The target was an ASCH domain-containing protein from leotiomyceta, possibly a single domain of it.

Target sequence: MATSSKSDIIIAIRPEHVANIVSRGKNHESRKYLLPSRIKRLWLYETSPASTIKYVATISAGKRLGEIRDSRGLRNDEFDQGNMEHPAKYAYEIQKLEGLPEIISLSDLKQNGWLNEAPQKYCYVKDSMRHVLSALPLDVVFDSASGQPPGYSESLEIRPNAQ

Starting binder sequence: MTEAEQRALRARMLRLLLGMIRGDQAAVREIERILRELERTHLAAYREHLAAYEIVKGRVEAAKQ

Structure prediction before any mutation:
């Protein structure tokens, strides 16, 4: 049985946190739960007021406290030290972010039978949704694998005032 | 075709493909009109959007079984 549809989930996340992912200030998503190791991609459902999906993140396996070791990402040191205001046990590095060419609203998701409400934790992406949306030409917003090799000082956004 | 035009086309095609999934035949006719025009004017865009259309069309046809 092909369960490759089990590699993708929809998770609820606040719009401001997604904005930090897009700008690359936030490079890890932390949660209290361990995702099954087959899960490779998070379809980011931005909660109210947006109530949309726009982005798909490719993630690492879960990291435990002390394992991020990257002070440049938002709240990474706090996660590693166990000092987060809302404790989490696992952090997932966002290795690649892709964008749909247009938002898909909760209304769109309902009409196509893909989602009826914001997920409480996460839910698996249905085959019908995955087949359709995987056919689309996604924009690569960033891909850490295509970034700089070590030794070039081209680590993400390390250049001060690059803007 | 400019980057802005490519992005606008991709957004429009997504909306039309969602309509196609719901059975909106006007959306299907518009997709096919756009593809005919692209085949004449912008071959790379034609190939890109034809590939997506064919996958969704096959999905829709399989769902009728």
């Amino acid at each position: 049985m092909a369960t490759s549809s089990k590699s993708d989930i929809i998770i609820a996340i606040r719009p401001e946190h997604v904005a930090n992912i897009v700008s690359r200030g936030k490079n890890h998503e932390s949660r209290k739960y361990l995702l099954p190791s087959r899960i490779k991609r998070l379809w980011l459902y931005e909660t109210s007021p947006a109530s949309t999906i726009k982005y798909v993140a490719t993630i690492s396996a879960g990291k435990r406290l002390g394992e991020i070791r990257d002070s440049r990402g938002l709240r990474n040191d706090e996660f590693d030290q166990g000092n987060m205001e809302h404790p989490a046990k696992y952090a997932y590095e966002i290795q690649k972010l892709e964008g749909l060419p247009e938002i898909i609203s909760l209304s769109d998701l309902k009409q196509n039978g893909w989602l009826n409400e914001a997920p409480q934790k996460y839910c698996y992406v249905k085959d019908s949704m995955r087949h359709v949306l995987s056919a689309l030409p996604l924009d690569v917003v960033f891909d850490s694998a295509s970034g700089q090799p070590p030794g070039y000082s081209e680590s993400l956004e390390i250049r001060p005032n690059a803007q | 075709m400019t980057e802005a035009e490519q992005r606008a086309l991709r957004a429009r095609m997504l909306r039309l493909l969602l309509g196609m999934i719901r059975g909106d035949q006007a959306a299907v006719r518009e997709i096919e009109r756009i593809l005919r025009e692209l085949e004449r004017t912008h071959l790379a865009a034609y190939r890109e959007h034809l590939a997506a259309y064919e996958i969704v069309k096959g999905r829709v046809e399989a769902a009728k079984q």

All structures and binding outcomes here were predicted by computation, not measured.

## Mutant 1: A11→R

Predicted binding to the target under A11→R was preserved. In the binder's first helix, A11 only grazed target P101 and E102, whereas the longer arginine packed against both. A positive side chain is a reasonable neighbour for a glutamate, but the closer contact brought no clear advantage. The starting design remained the best design so far.

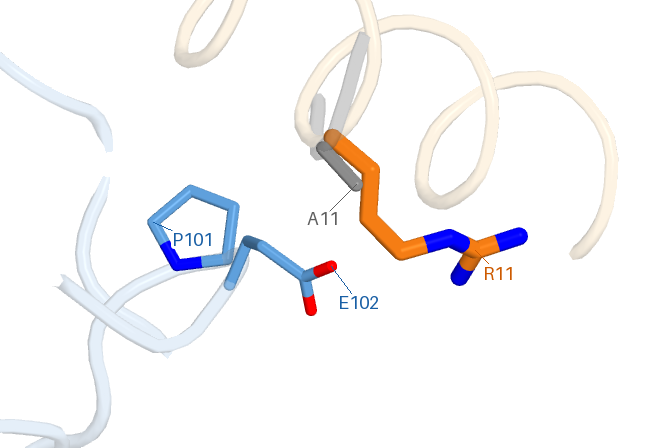
Close-up of A11→R, with the old side chain in gray, the new one in orange, and target P101 and E102 in blue. Throughout, dashed lines are the polar contacts of just the one model drawn; the text goes by what most predictions agree on, which may be fewer bonds.

## Mutant 2: R22→V

The takeaway for R22→V was that modelled binding deteriorated. R22, in the first helix, made only slight contact with target Q111 and N112. Valine sat more closely against both, but its side chain cannot hydrogen bond, so it probably made a poorer neighbour for these polar amides. R22 was kept.

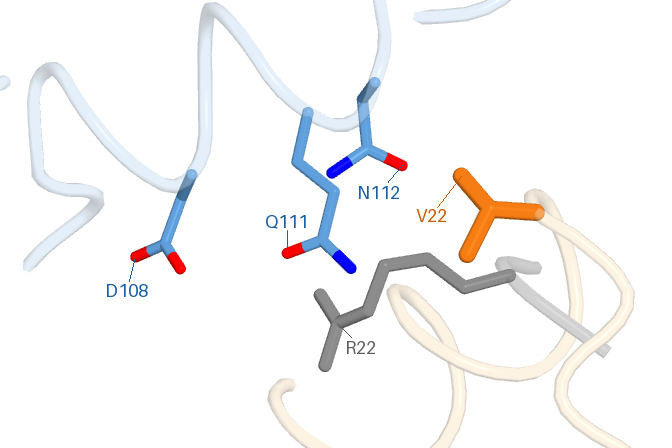
R22→V beside target D108, Q111 and N112.

## Mutant 3: L14→A

With L14→A applied, binding was predicted to be greatly reduced. L14, in the first helix, had rested against target P101, E102 and L136. The alanine mutant could not be placed reliably on the target, so its contacts were unknown. Trimming leucine to a methyl group presumably removed hydrophobic packing that the interface depended on. The change was dropped.

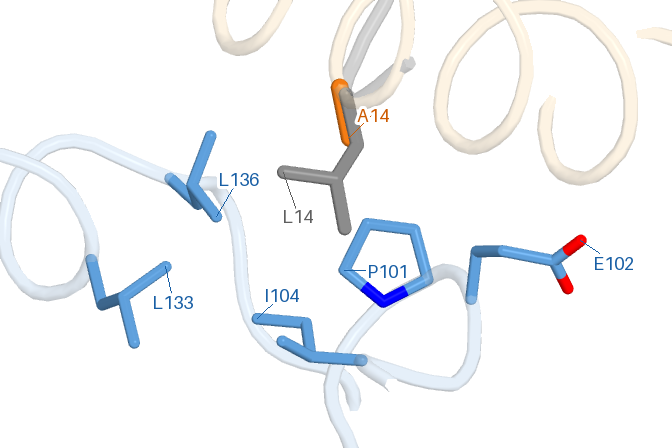
L14→A laid onto the earlier design's pose, with target P101, E102, I104, L133 and L136.

## Mutant 4: L18→H

Computed binding under L18→H was severely impaired. L18, one helical turn beyond binder L14, had packed against target W114, and with histidine there the prediction settled on no dependable complex. Leucine offers a nonpolar surface to the tryptophan ring, which the flatter, more polar imidazole may have failed to reproduce. L18 stayed.

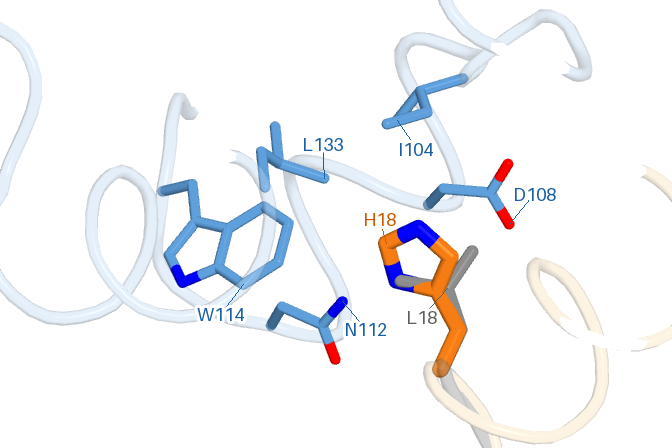
L18→H superimposed on the earlier design's pose, near target I104, D108, N112, W114 and L133.

## Mutant 5: A11→Y

For A11→Y, the result was that predicted binding deteriorated sharply. Alanine had lain just within reach of target P101 and E102, while the tyrosine mutant had no trustworthy bound position. Since arginine had been tolerated here, size alone was an unlikely cause. A rigid ring may have been unable to bend away from the target loop as a flexible chain could. The change was discarded.

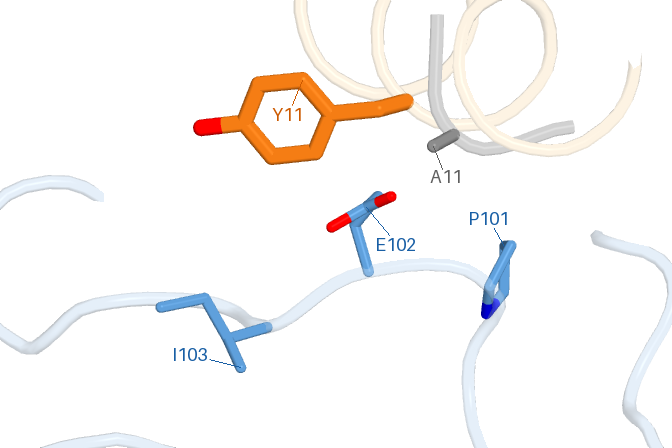
A11→Y next to target P101, E102 and I103.

## Mutant 6: L14→H

With L14→H in place, expected binding was much reduced. Leucine's packing against target P101, E102 and L136 gave way to an uncertain placement of the whole binder. Histidine retained the bulk that alanine had lacked and still fared badly, suggesting that the position needed nonpolar character or leucine's shape as well as volume. L14 was retained.

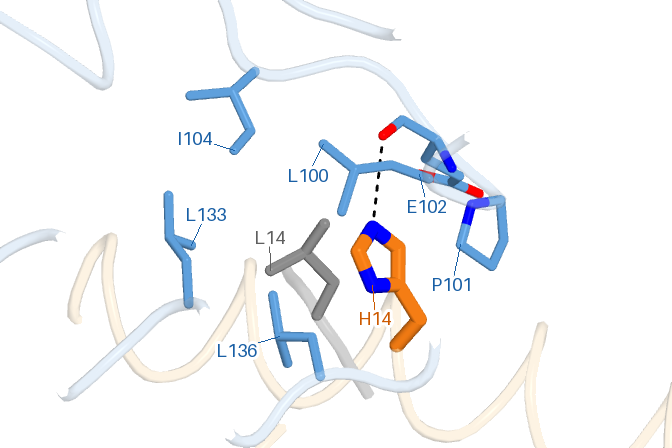
L14→H among target L100, P101, E102, I104, L133 and L136.

## Mutant 7: R10→Y

Modelled binding under R10→Y was strongly impaired. R10, in the first helix, had formed a salt bridge with target D139 while lying against target P101 and P137. No reliable arrangement emerged with tyrosine. An aromatic ring can pack against proline but supplies no positive charge, so loss of the salt bridge was a plausible cause. R10 was kept.

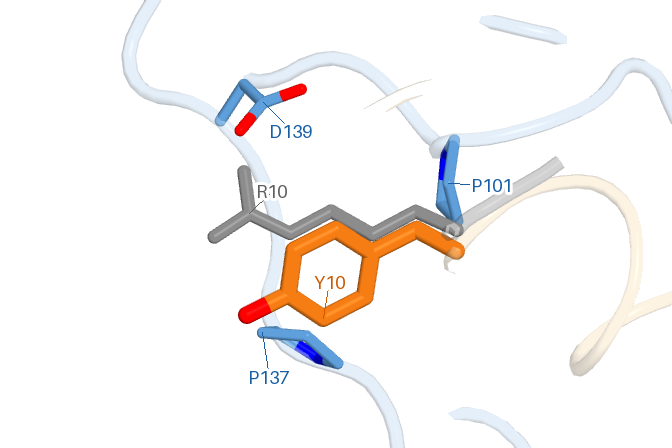
R10→Y with target P101, P137 and D139.

## Mutant 8: L18→V

The takeaway for L18→V was a steep decline in computed binding. Leucine had reached target W114, but the valine mutant could not be positioned with confidence. Hydrophobicity alone therefore seemed insufficient. Valine is shorter, branches next to the backbone and is less favourable in a helix, any of which might have undermined the contact. The change was not carried forward.

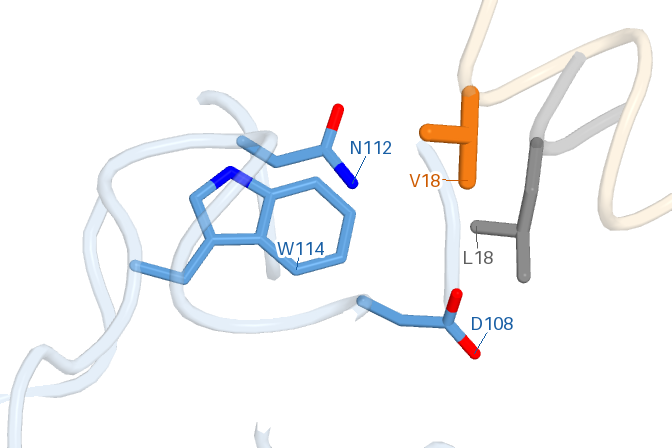
L18→V near target D108, N112 and W114.

## Mutant 9: R15→I

With R15→I applied, predicted binding was heavily reduced. R15, in the first helix, had made a salt bridge to target D108, and the isoleucine mutant left the binding geometry unresolved. A branched hydrocarbon cannot pair with a carboxylate, so the change probably deprived an acidic part of the target of its partner. R15 stayed.

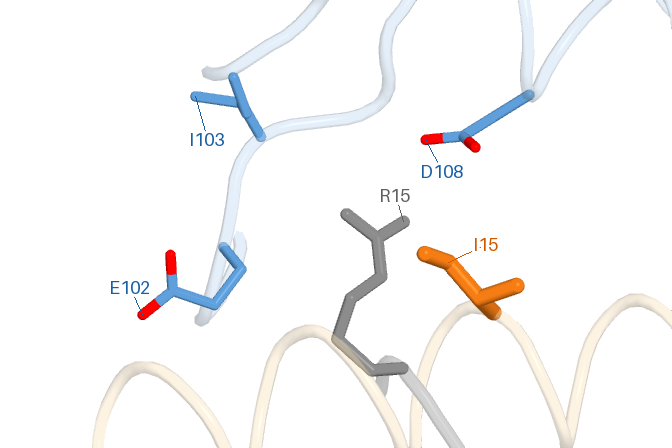
R15→I alongside target E102, I103 and D108.

## Mutant 10: L18→W

Binding under L18→W was predicted to be badly impaired. Two tryptophans can pack well together, yet replacing the leucine that lay on target W114 yielded no credible complex. Taken with histidine and valine, this suggested a closely fitted space in which the indole was too large. The change was set aside.

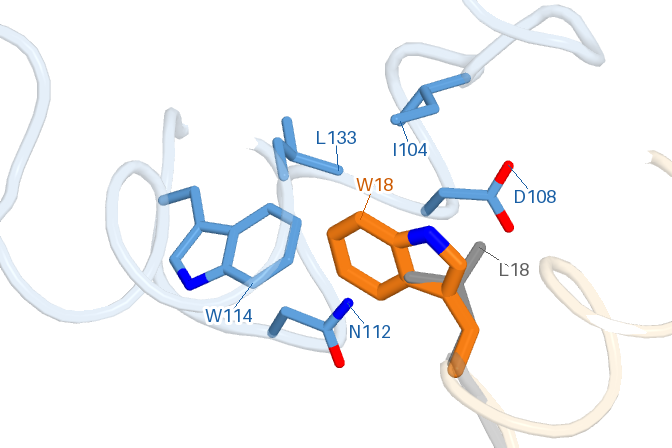
L18→W placed on the earlier design's pose, with target I104, D108, N112, W114 and L133.

## Mutant 11: L17→R

For L17→R, the upshot was that modelled binding deteriorated greatly. L17, in the first helix, had only brushed target L136, and the arginine mutant had no well-defined place on the target. So light a contact did not explain so large a loss. A charge in nonpolar surroundings, or disturbed packing within the binder, might have been responsible. L17 was retained.

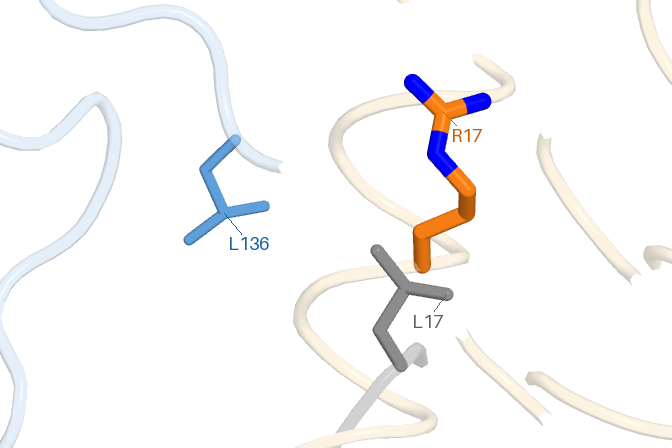
L17→R beside target L136.

## Mutant 12: L18→N

With L18→N introduced, expected binding fell drastically. Leucine's contact with target W114 was replaced by an unreliable model of the complex. Asparagine branches much as leucine does but ends in a polar amide. Together, the changes at this position pointed to a need for both leucine's dimensions and its hydrocarbon surface. The starting design was still the best design so far.

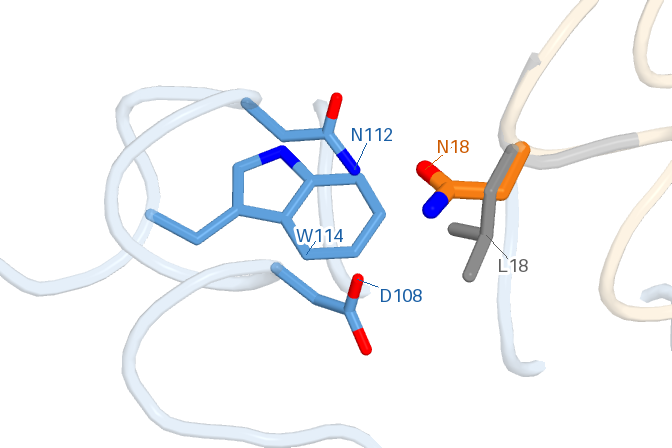
L18→N overlaid on the earlier design's pose, near target D108, N112 and W114.

## Mutant 13: V56→I

Predicted binding under V56→I was improved. V56, in the binder's third helix, had scarcely reached target V132, whereas isoleucine packed against both V132 and A135 of the target. The extra carbon probably closed a small gap over this nonpolar patch while keeping the same branched, hydrophobic character. This mutant became the best design so far, and I56 was carried forward.

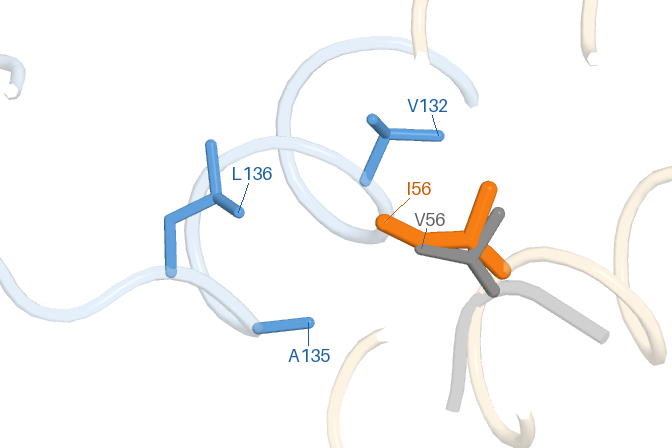
V56→I with target V132, A135 and L136.

## Mutant 14: A11→T

The takeaway for A11→T was that computed binding deteriorated severely. Alanine's marginal contact with target P101 and E102 offered little explanation, and the threonine mutant gave no dependable bound structure. Alanine and arginine both favour helices and are slim near the backbone, so threonine and tyrosine may have crowded the site or weakened the helix. The design carrying only V56→I was kept.

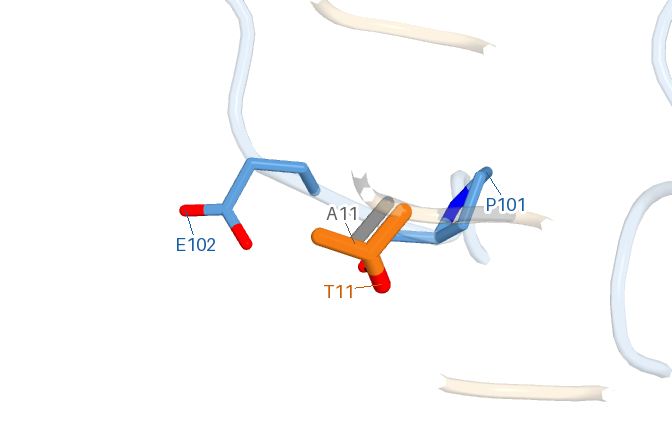
A11→T next to target P101 and E102.

## Mutant 15: R59→K

With R59→K applied, binding was predicted to be maintained. In the best design so far, R59 of the third helix lay against target H131 and hydrogen bonded to it. Lysine kept the packing without that bond, while binder R22 gained a hydrogen bond to target N112. Either the lost bond mattered little or the new one offset it. The change was not adopted.

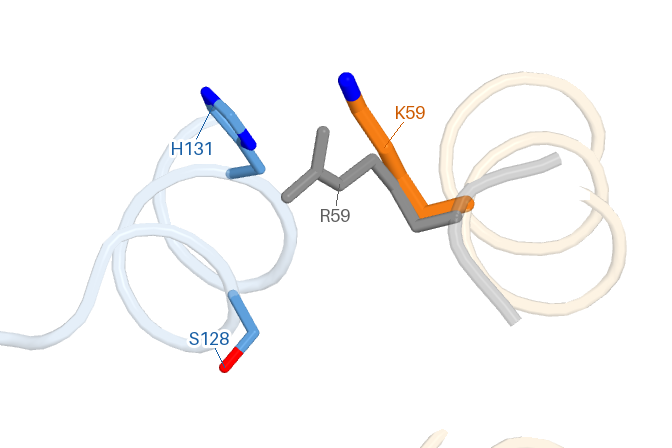
R59→K near target S128 and H131.

## Mutant 16: I21→H

Modelled binding under I21→H was improved. I21, in the first helix, had packed against target W114 and V132. Histidine preserved that packing and added a hydrogen bond to target N112, so a polar ring appeared to suit this border between nonpolar and polar surface.

Other contacts shifted too. Binder L14 and L18 gained packing against target I104, and binder L17 against target L136. Binder R10, L14 and I55 lost packing against target P137, L136 and A135, respectively. The benefit could therefore not be assigned to the hydrogen bond alone. H21 joined I56 in the best design so far.

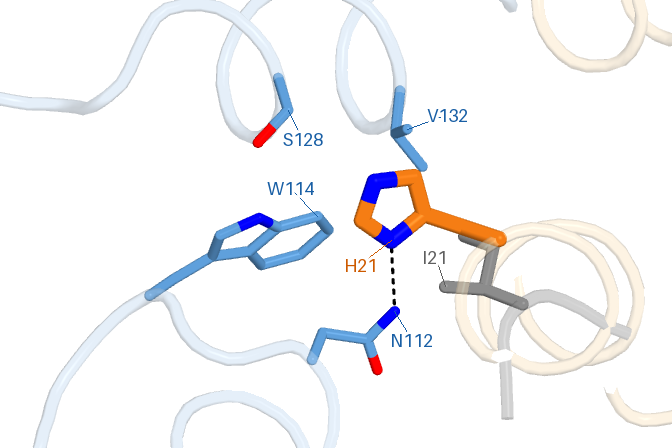
I21→H among target N112, W114, S128 and V132.

## Mutant 17: A11→R

For A11→R, now made alongside H21 and I56, the result was that predicted binding improved. Alanine had packed against target E102 in this background, while arginine only skimmed target P101 and E102, so the local contacts did not explain the gain. Elsewhere, binder R10 regained target P137, and binder M13 and H49 came to rest on target L136. Binder L14 and L18 lost target I104, and L18 also lost target D108.

A small shift in seating, or longer-range attraction to the glutamate, may have helped. The same change had been neutral in the starting design, so its value seemed to depend on the surrounding sequence. R11 was carried forward.

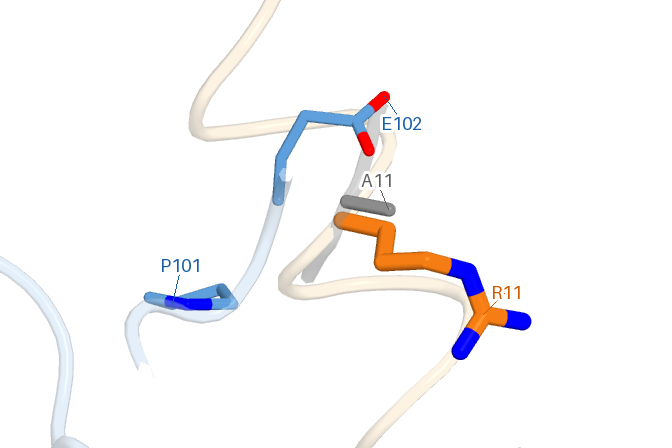
A11→R beside target P101 and E102.

## Mutant 18: R59→V

With R59→V applied, computed binding was enhanced. Arginine had packed against target S128 and hydrogen bonded to target H131, and valine packed against both. In the first helix, binder R11 settled onto target E102, binder H21 packed against target N112, and the backbone of binder L18 hydrogen bonded to the same asparagine.

As with lysine, the hydrogen bond from position 59 appeared dispensable. A compact side chain may have let the binder sit more snugly against the target helix than either long, charged one. V59 was added to the best design so far.

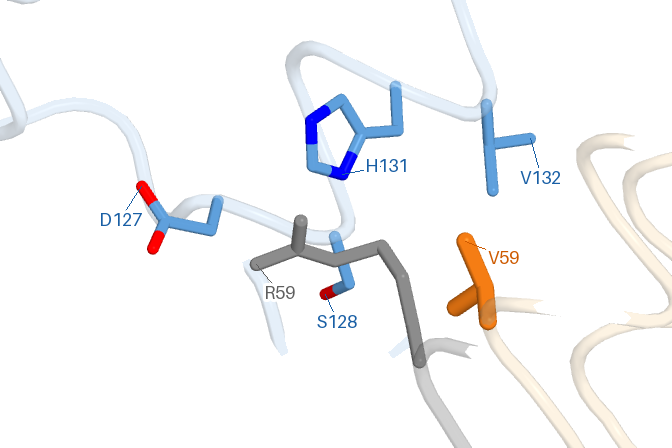
R59→V with target D127, S128, H131 and V132.

## Mutant 19: L14→K

Predicted binding under L14→K was greatly impaired. L14 had by now been packing against target P101, E102 and L133, and the lysine mutant could not be seated with any certainty. Although the glutamate offered a possible charge partner, putting an ammonium group into mostly nonpolar surroundings probably cost more than it returned. This agreed with the alanine and histidine results, and L14 was kept.

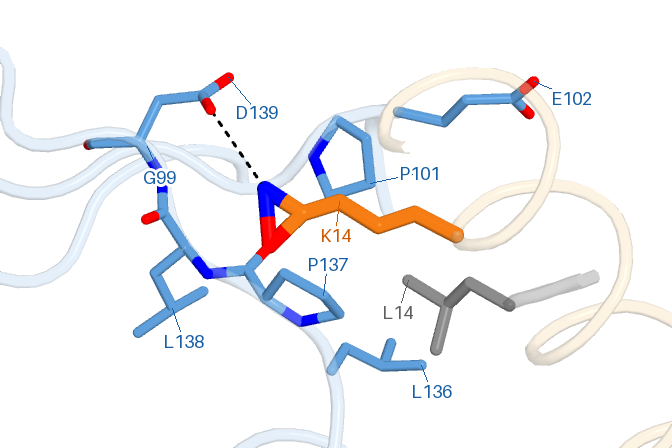
L14→K near target P101, E102, L136, P137 and D139.

## The resulting design

The best design overall was mutant 18, which carried A11→R + I21→H + V56→I + R59→V. Its predicted binding was far better than that of the start, and its interface was modelled with confidence.

Final binder sequence: MTEAEQRALRRRMLRLLLGMHRGDQAAVREIERILRELERTHLAAYREHLAAYEIIKGVVEAAKQ

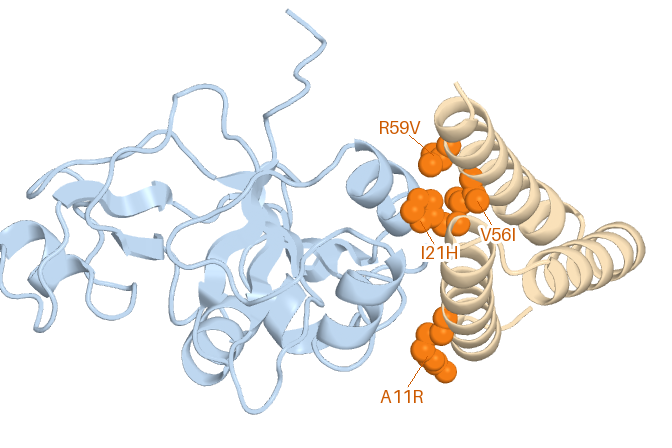
The whole final complex, with the target in pale blue, the binder in pale orange, and the side chains that differ from the start as orange spheres.

## What this target wants from a binder

The predictions favored a core of leucines on the binder's first helix: L14 against target P101, E102 and L133, L17 against target L136, and L18 against target W114. Around them, they favored arginines. Binder R15 formed salt bridges with target E102 and D108 and a hydrogen bond to the backbone of target I103, and binder R22 hydrogen bonded to target N112. Binder R10 lay on target P137, although its initial salt bridge to target D139 was absent from the final model. Position 11 accepted alanine and eventually did better with arginine, while position 21 did better with a histidine that could both pack and hydrogen bond.

On the third helix, the predictions favored branched nonpolar side chains, with I56 against target V132 and V59 against target S128 and H131. Binder E48, H49, A52 and I55 extended this surface towards target A135, L136 and P137, but were never varied.

The predictions disfavored shrinking binder L14 or L18, making either polar, enlarging L18, or putting a positive charge at 14 or 17. They also went against tyrosine or threonine at 11, and against the uncharged replacements tried for R10, R15 and R22.